Biochemist: The target is an Ig-like SoxY domain-containing protein from unclassified Betaproteobacteria: MKRRRFLALSLISLPFSTAGQPNAHVSTIDPLVRSFTGGKDVLPGKVTLVLPRIADNGHSVPMTVTVDSPMTPAEHVRAVHLISEKNPVRDMASFYFGPHLARAEFSSRLRLNGSQRVVAIAELSDGSFWSDMVQIEVREAACTED

The starting design is a 71-residue minibinder: MEIIEAFEDEDIIFEIRVDADGSRLEIFVEVRNKKGKIVVLAFAFDGNSPNSDDLEKIIEYLKEFAEEFLQ

Co-folded model of the target and the binder:
């Protein structure tokens, strides 16, 4: 009779490495980014954010995020945060992953108030932070018949 | 894979996904508050899928989480 675990209780403290260079896409100068990372650098890579290049309607924009991780107890993704450049609520999504998922992947639909950059920041089990940034054009629904 | 539950005026979506042979179960809970912020909890089980009683308890916990986030 084996107990199952939903949410790994994980406050694992790892050696802090800040040897990375400033991230050209994502900076801890942004207070929101800093609130997620505690001031640790955010590196490009491991994260893939997929948005359409153009969305006719910003009310429902399809999104998929994937993080390159084996999803094991020793090495997994803890969370992914989506940050908007221009939305009134800039921390528009947070995804919390258990280590036993087959893949660190999730699809949903976003609301975007216009053309902007969207950032995905992943926190890994070793305390490192990784990112992707995607530019999307959002057209007004002028005469769309979708 | 199937979405089996929407909760509280479509602000909450439960997705329970099962492998073809029923051996692996993944749960996704998506909650969207009035300001448009999304929170998702996604997890699977270590080894065996939960029985129906344990699954009901899990769903209850997730509904409580969702209700607190919506406030």
């Amino acid at each position: 009779m084996k107990r199952r675990r939903f949410l790994a209780l994980s406050l694992i403290s790892l050696p802090f490495s800040t040897a990375g260079q400033p991230n050209a896409h994502v900076s801890t100068i942004d207070p929101l980014v800093r609130s997620f990372t505690g001031g640790k650098d955010v590196l490009p890579g491991k994260v893939t954010l997929v948005l359409p290049r153009i969305a006719d309607n910003g009310h429902s924009v399809p999104m998929t995020v994937t993080v390159d991780s084996p999803m094991t107890p020793a090495e997994h993704v803890r969370a992914v945060h989506l940050i908007s450049e221009k939305n009134p609520v800039r921390d528009m999504a947070s995804f919390y992953f258990g280590p036993h998922l087959a893949r660190a992947e999730f699809s949903s639909r976003l609301r975007l108030n216009g053309s902007q950059r969207v950032v995905a920041i992943a926190e890994l089990s070793d305390g490192s932070f990784w990112s992707d940034m995607v530019q999307i054009e959002v057209r007004e629904a002028a005469c769309t018949e979708d | 894979m199937e979405i089996i539950e929407a909760f509280e005026d479509e602000d909450i979506i439960f997705e329970i996904r099962v492998d073809a042979d029923g051996s692996r179960l993944e749960i996704f809970v998506e909650v969207r508050n009035k300001k448009g912020k999304i929170v998702v909890l996604a997890f699977a089980f270590d080894g065996n899928s939960p029985n129906s009683d344990d699954l009901e308890k899990i769903i209850e916990y997730l509904k409580e989480f969702a209700e607190e986030f919506l406030q």

Where do they meet?

Structural biologist: Binder strand 4 pairs with the target strand running from M92 to F97, with binder I38, V40 and A42 making backbone hydrogen bonds. Alongside, binder strand 3 reaches target H100 to A102 and F106 to R109. All structures and binding effects here are computed, not measured.

Biochemist: The starting design is our reference, then. Is the binder double mutation A42G and F43Y tolerated without loss of affinity?

Structural biologist: Yes, and predicted affinity even improves. Both sit in strand 4. G42 keeps the backbone hydrogen bonds to target Y96 and G98 but gives up alanine's packing against F97 and L101. Y43, like the phenylalanine, only grazes target L101. These contacts don't explain the gain, and this candidate cannot separate the mutations. It becomes the reference.

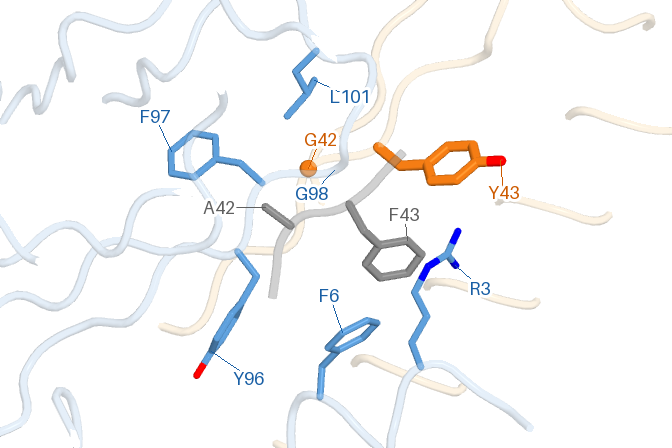
Binder mutations A42G and F43Y near target Y96, F97, G98 and L101, with old side chains gray, new ones orange and target residues blue. In every panel, a dashed line is a polar contact in that particular model; the text goes by what most predictions agree on, which may be fewer bonds.

Biochemist: Is V40P predicted to strengthen or weaken binding?

Structural biologist: To weaken it severely, leaving no reliable binding pose. In the reference, binder V40 hydrogen-bonds through its backbone to target S94 and Y96 and rests against F95 and F106. Proline has no amide hydrogen to donate and fits poorly within a strand, so it probably disrupts the pairing.

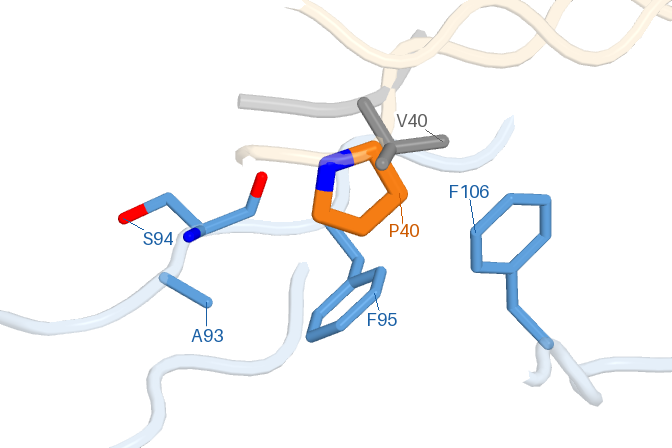
V40P laid onto the reference pose, beside target S94, F95 and F106.

Biochemist: After L41I and F69K, does the binder hold the target more or less avidly?

Structural biologist: More avidly, by prediction. In strand 4, I41 lies against target Y96 as leucine did. In the binder's helix, F69 had no consistent target contact, whereas K69 also reaches Y96. Binder K35 and K37 gain packing on target V89, though K37 packs less against D91. Isoleucine suits strands, and lysine's long chain can lie along an aromatic ring, so either mutation might help. Both enter the reference.

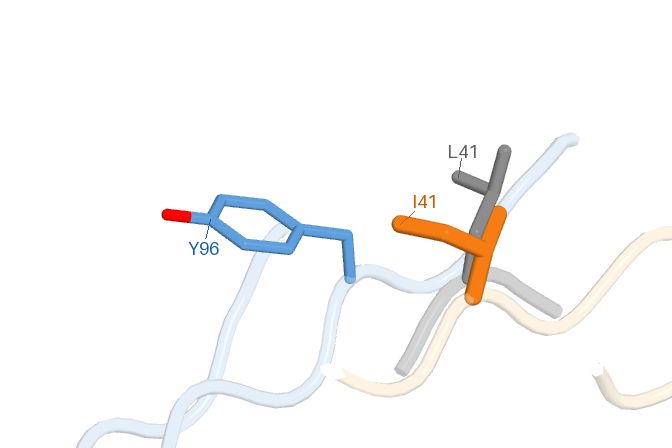
L41I beside target Y96.

Biochemist: Is V40E tolerated?

Structural biologist: No, predicted affinity falls sharply, and the binder cannot be placed with confidence. Glutamate can still make backbone hydrogen bonds, but it would put a charge where valine meets target F95 and F106. Burying that charge is the likely cost, so V40 stays.

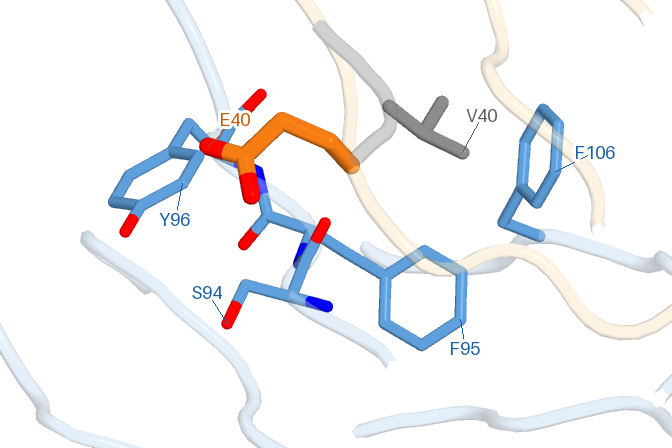
V40E overlaid on the reference pose, near target S94, F95, Y96 and F106.

Biochemist: Are F28L and R32N together predicted to strengthen or weaken binding?

Structural biologist: Neither; predicted binding stays about the same. Both are in binder strand 3. L28 still meets target F106 but no longer L101, and the shorter N32 loses arginine's hydrogen bond to the target R109 backbone. Those contacts appear dispensable here, but the reference is unchanged.

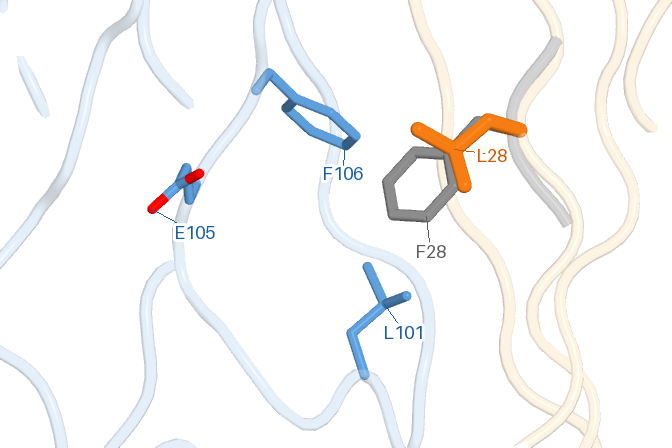
F28L with target L101, E105 and F106.

Biochemist: Does D46N make binding more or less avid?

Structural biologist: Apparently neither, in the model. This binder loop residue sits against target H100 as either aspartate or asparagine. The two have similar shapes, which suggests the negative charge contributes little. The reference keeps D46.

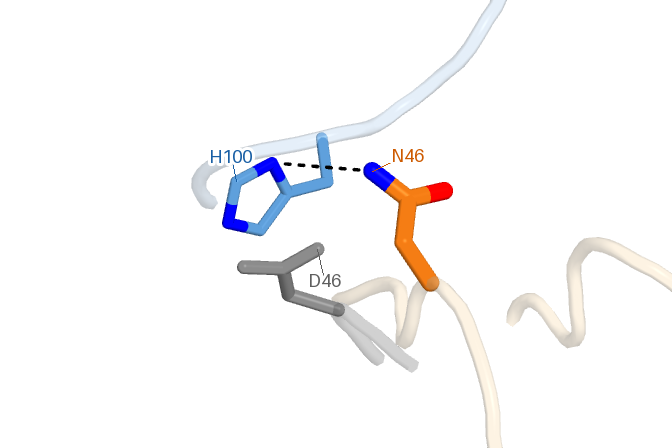
D46N beside target H100, with the earlier binder laid onto the new pose.

Biochemist: Is K37Y tolerated without loss of affinity?

Structural biologist: No, affinity is predicted to drop. Binder K37, in strand 4, forms a salt bridge with target D91 and leans on V89. Tyrosine packs against D91 and M92 instead, and binder K35 also loses its packing on V89. A neutral ring probably cannot make up for the charge pair, so lysine stays.

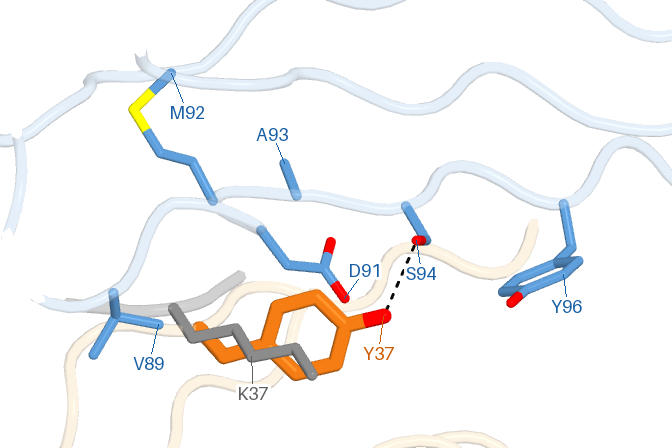
K37Y among target V89, D91, M92 and A93.

Biochemist: Is K35N expected to strengthen or weaken binding?

Structural biologist: Neither; the prediction hardly moves. Lysine in this binder loop rests on target V89, while asparagine only brushes V89, R111 and D146. That packing seems to matter little on its own. K35 remains in the reference.

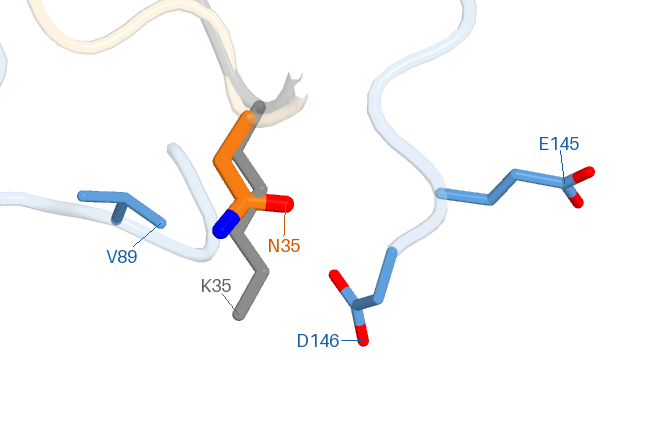
K35N near target V89, E145 and D146.

Biochemist: After D21V, is binding more or less avid?

Structural biologist: More avid, the model suggests. D21, in binder strand 2, had no persistent target contact, and valine just skims target A102. So faint a contact hardly explains the gain. Valine may stabilize the strand, or removing a charge at the interface's edge may help. V21 joins the reference.

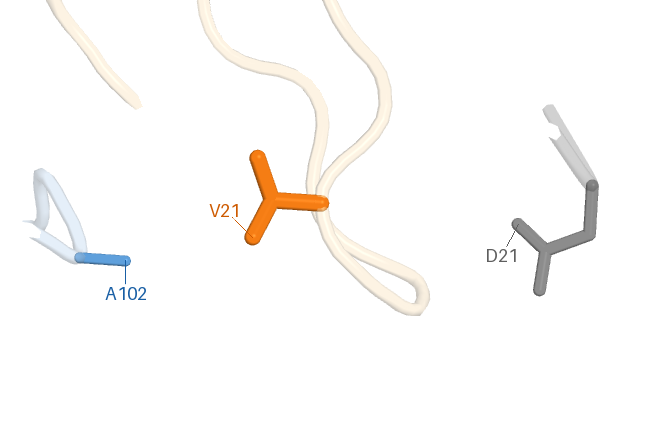
D21V near target A102, with the earlier binder laid onto the new pose.

Biochemist: Is F28Y tolerated?

Structural biologist: Yes, with predicted affinity essentially unchanged. Either ring at this binder position covers target L101 and F106. The added hydroxyl seems to find room without bringing any benefit, so the reference keeps phenylalanine.

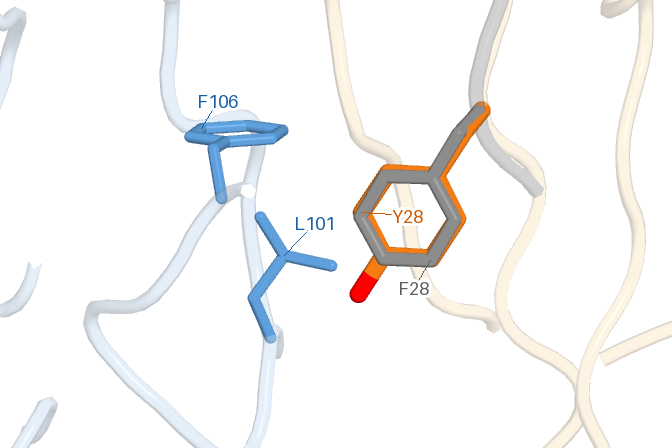
F28Y against target L101 and F106.

Biochemist: Are K35V and D46Q predicted to strengthen or weaken binding?

Structural biologist: To weaken it greatly, with no dependable pose. In the reference, these binder loop residues meet target V89 and H100, respectively. Each position accepted asparagine, so losing either charge alone is an unlikely explanation. Branched valine or longer glutamine might disturb a loop's shape, but the pair doesn't reveal which is responsible. Neither is kept.

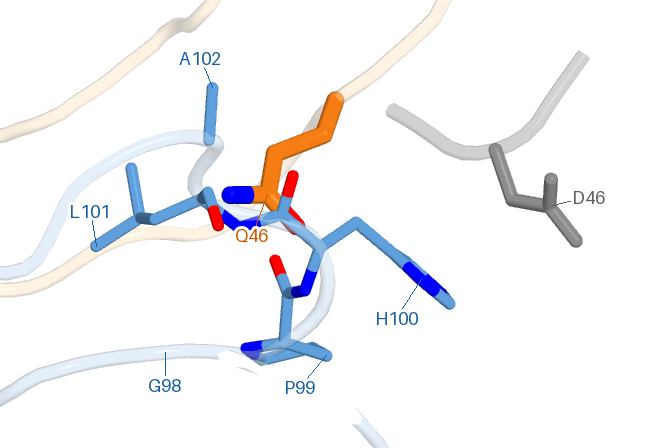
D46Q laid onto the reference pose, beside target G98 to A102.

Biochemist: With R17F and F28Y, does the binder bind more or less avidly?

Structural biologist: Apparently neither; computed binding looks unchanged. Y28 again covers target L101 and F106. In binder strand 2, R17 grazes target S107, and F17 grazes F106 instead. Since F28Y alone was neutral, the new ring at 17 seems to add little. The reference stands.

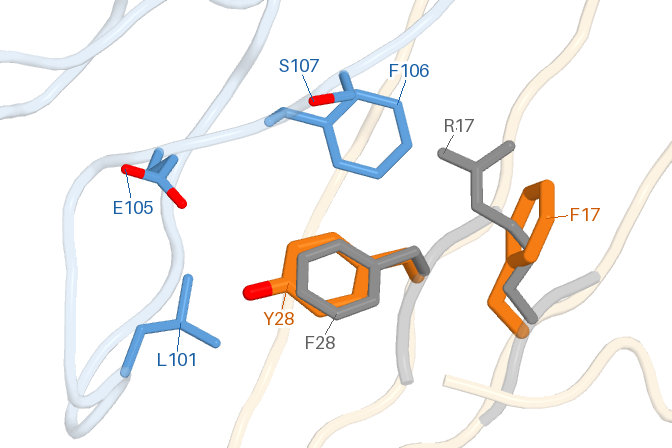
F28Y and R17F near target L101, F106 and S107.

Biochemist: Is V40I tolerated without loss of affinity?

Structural biologist: Yes, predicted affinity holds steady. Isoleucine preserves the backbone bonds to target S94 and Y96 and the packing against F95 and F106. Unlike proline or glutamate, it is both nonpolar and well suited to a strand, which is probably what this position needs. The extra carbon offers no evident gain, so V40 stays.

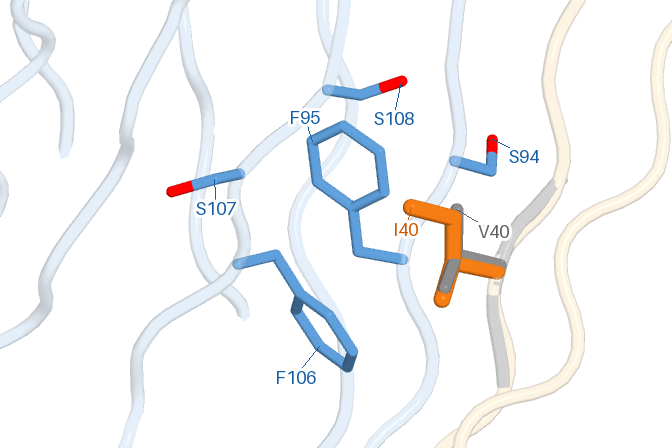
V40I with target S94, F95 and F106.

Biochemist: Are F7Y and L55V expected to strengthen or weaken binding?

Structural biologist: Neither; predicted binding is about level. Position 7 in binder strand 1 and position 55 in its helix have no regular target contact before or after. Elsewhere, binder R17 gains packing on target F106, while binder Y43 and A44 lose their packing and backbone bond, respectively, with target P99, and binder F65 leaves target Y96. These shifts have little apparent net effect, and the reference is retained.

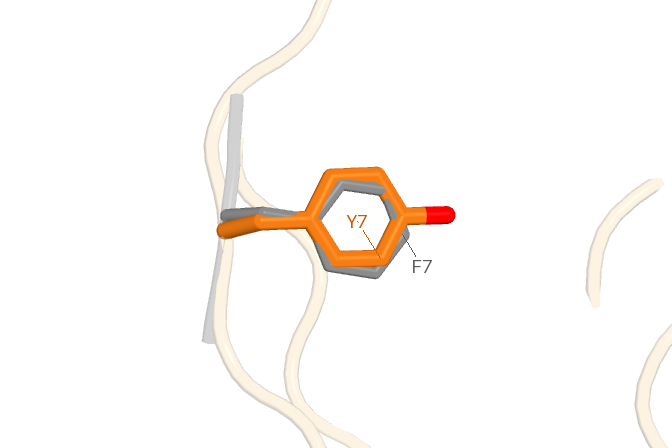
F7Y, with no target residue close enough to be drawn.

Biochemist: After the reversion Y43F, is binding more or less avid?

Structural biologist: Less avid, according to the prediction. In the current reference, binder Y43 rests against target P99. Phenylalanine does too, and binder R17 gains packing on target F106, so the contacts don't account for the loss. Still, this isolates the hydroxyl as helpful in this design, perhaps because it suits a partly exposed position. Y43 stays.

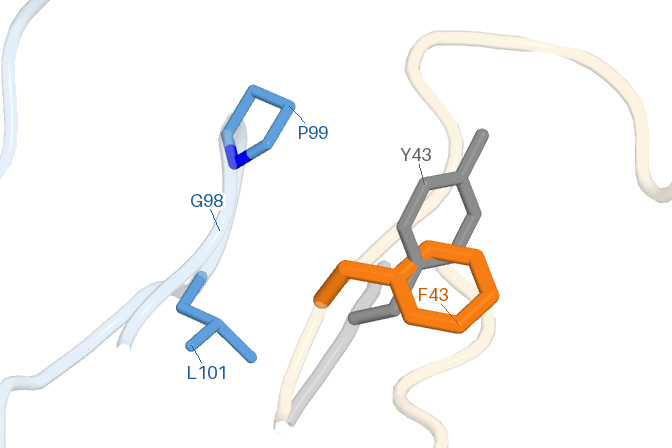
Y43F beside target G98, P99 and L101.

Biochemist: Are E26L and G42S tolerated together?

Structural biologist: No, the predicted loss of affinity is large. Binder L26 still packs on target L101 but lacks glutamate's hydrogen bond to the A102 backbone. Binder S42 keeps the pairing with target Y96 and G98 and adds side-chain hydrogen bonds to their backbone. However, binder Y43 and A44 lose their hold on target P99, and A44 slips off L101, while binder R24 gains packing on target H100. The lost glutamate bond or crowding by serine could be responsible; the P99 contacts also vanished with F7Y and L55V at no apparent cost. Neither mutation is kept.

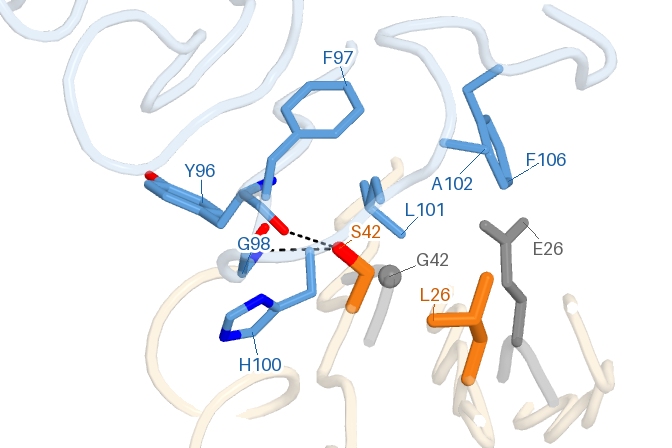
G42S and E26L near target Y96, G98, L101 and A102.

Biochemist: Which design comes out best overall?

Structural biologist: The reference carrying D21V, L41I, A42G, F43Y and F69K. It is predicted to bind far better than the start, with a confidently modelled interface. Its sequence is: MEIIEAFEDEDIIFEIRVDAVGSRLEIFVEVRNKKGKIVVIGYAFDGNSPNSDDLEKIIEYLKEFAEEKLQ

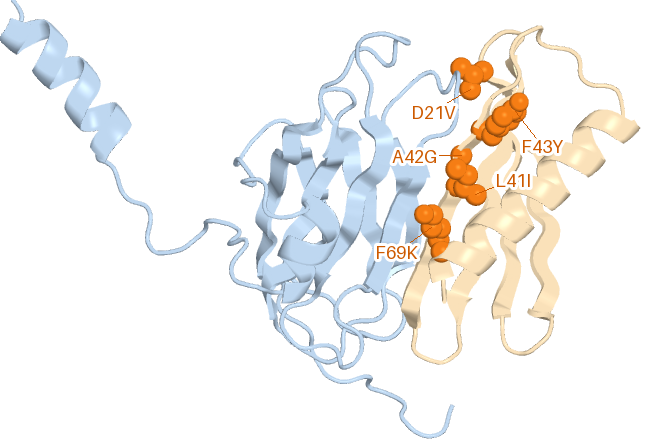
The whole final complex, with the target pale blue, the binder pale orange and side chains that differ from the start as orange spheres.

Biochemist: What does this target want from a binder?

Structural biologist: The predictions favor a strand that pairs along target M92 to P99 through binder positions 38, 40, 42 and 44. Position 40 needs a nonpolar, strand-forming side chain, valine or isoleucine, against target F95 and F106. They also favor lysine at binder 37 for the salt bridge to target D91, and tyrosine over phenylalanine at 43.

The best model surrounds target Y96 with binder V39, I41, F65 and K69, and has glycine at 42 and glutamate at 26, though the individual contributions of these residues are unresolved. Binder 28 accepts phenylalanine, tyrosine or, alongside R32N, leucine against target F106. Away from the main interface, valine is preferred to aspartate at binder 21.

The predictions argue against proline or glutamate at 40, trading K37 for tyrosine, and the combinations K35V with D46Q and E26L with G42S. Extra hydrogen bonds or a new aromatic ring do not by themselves improve predicted binding.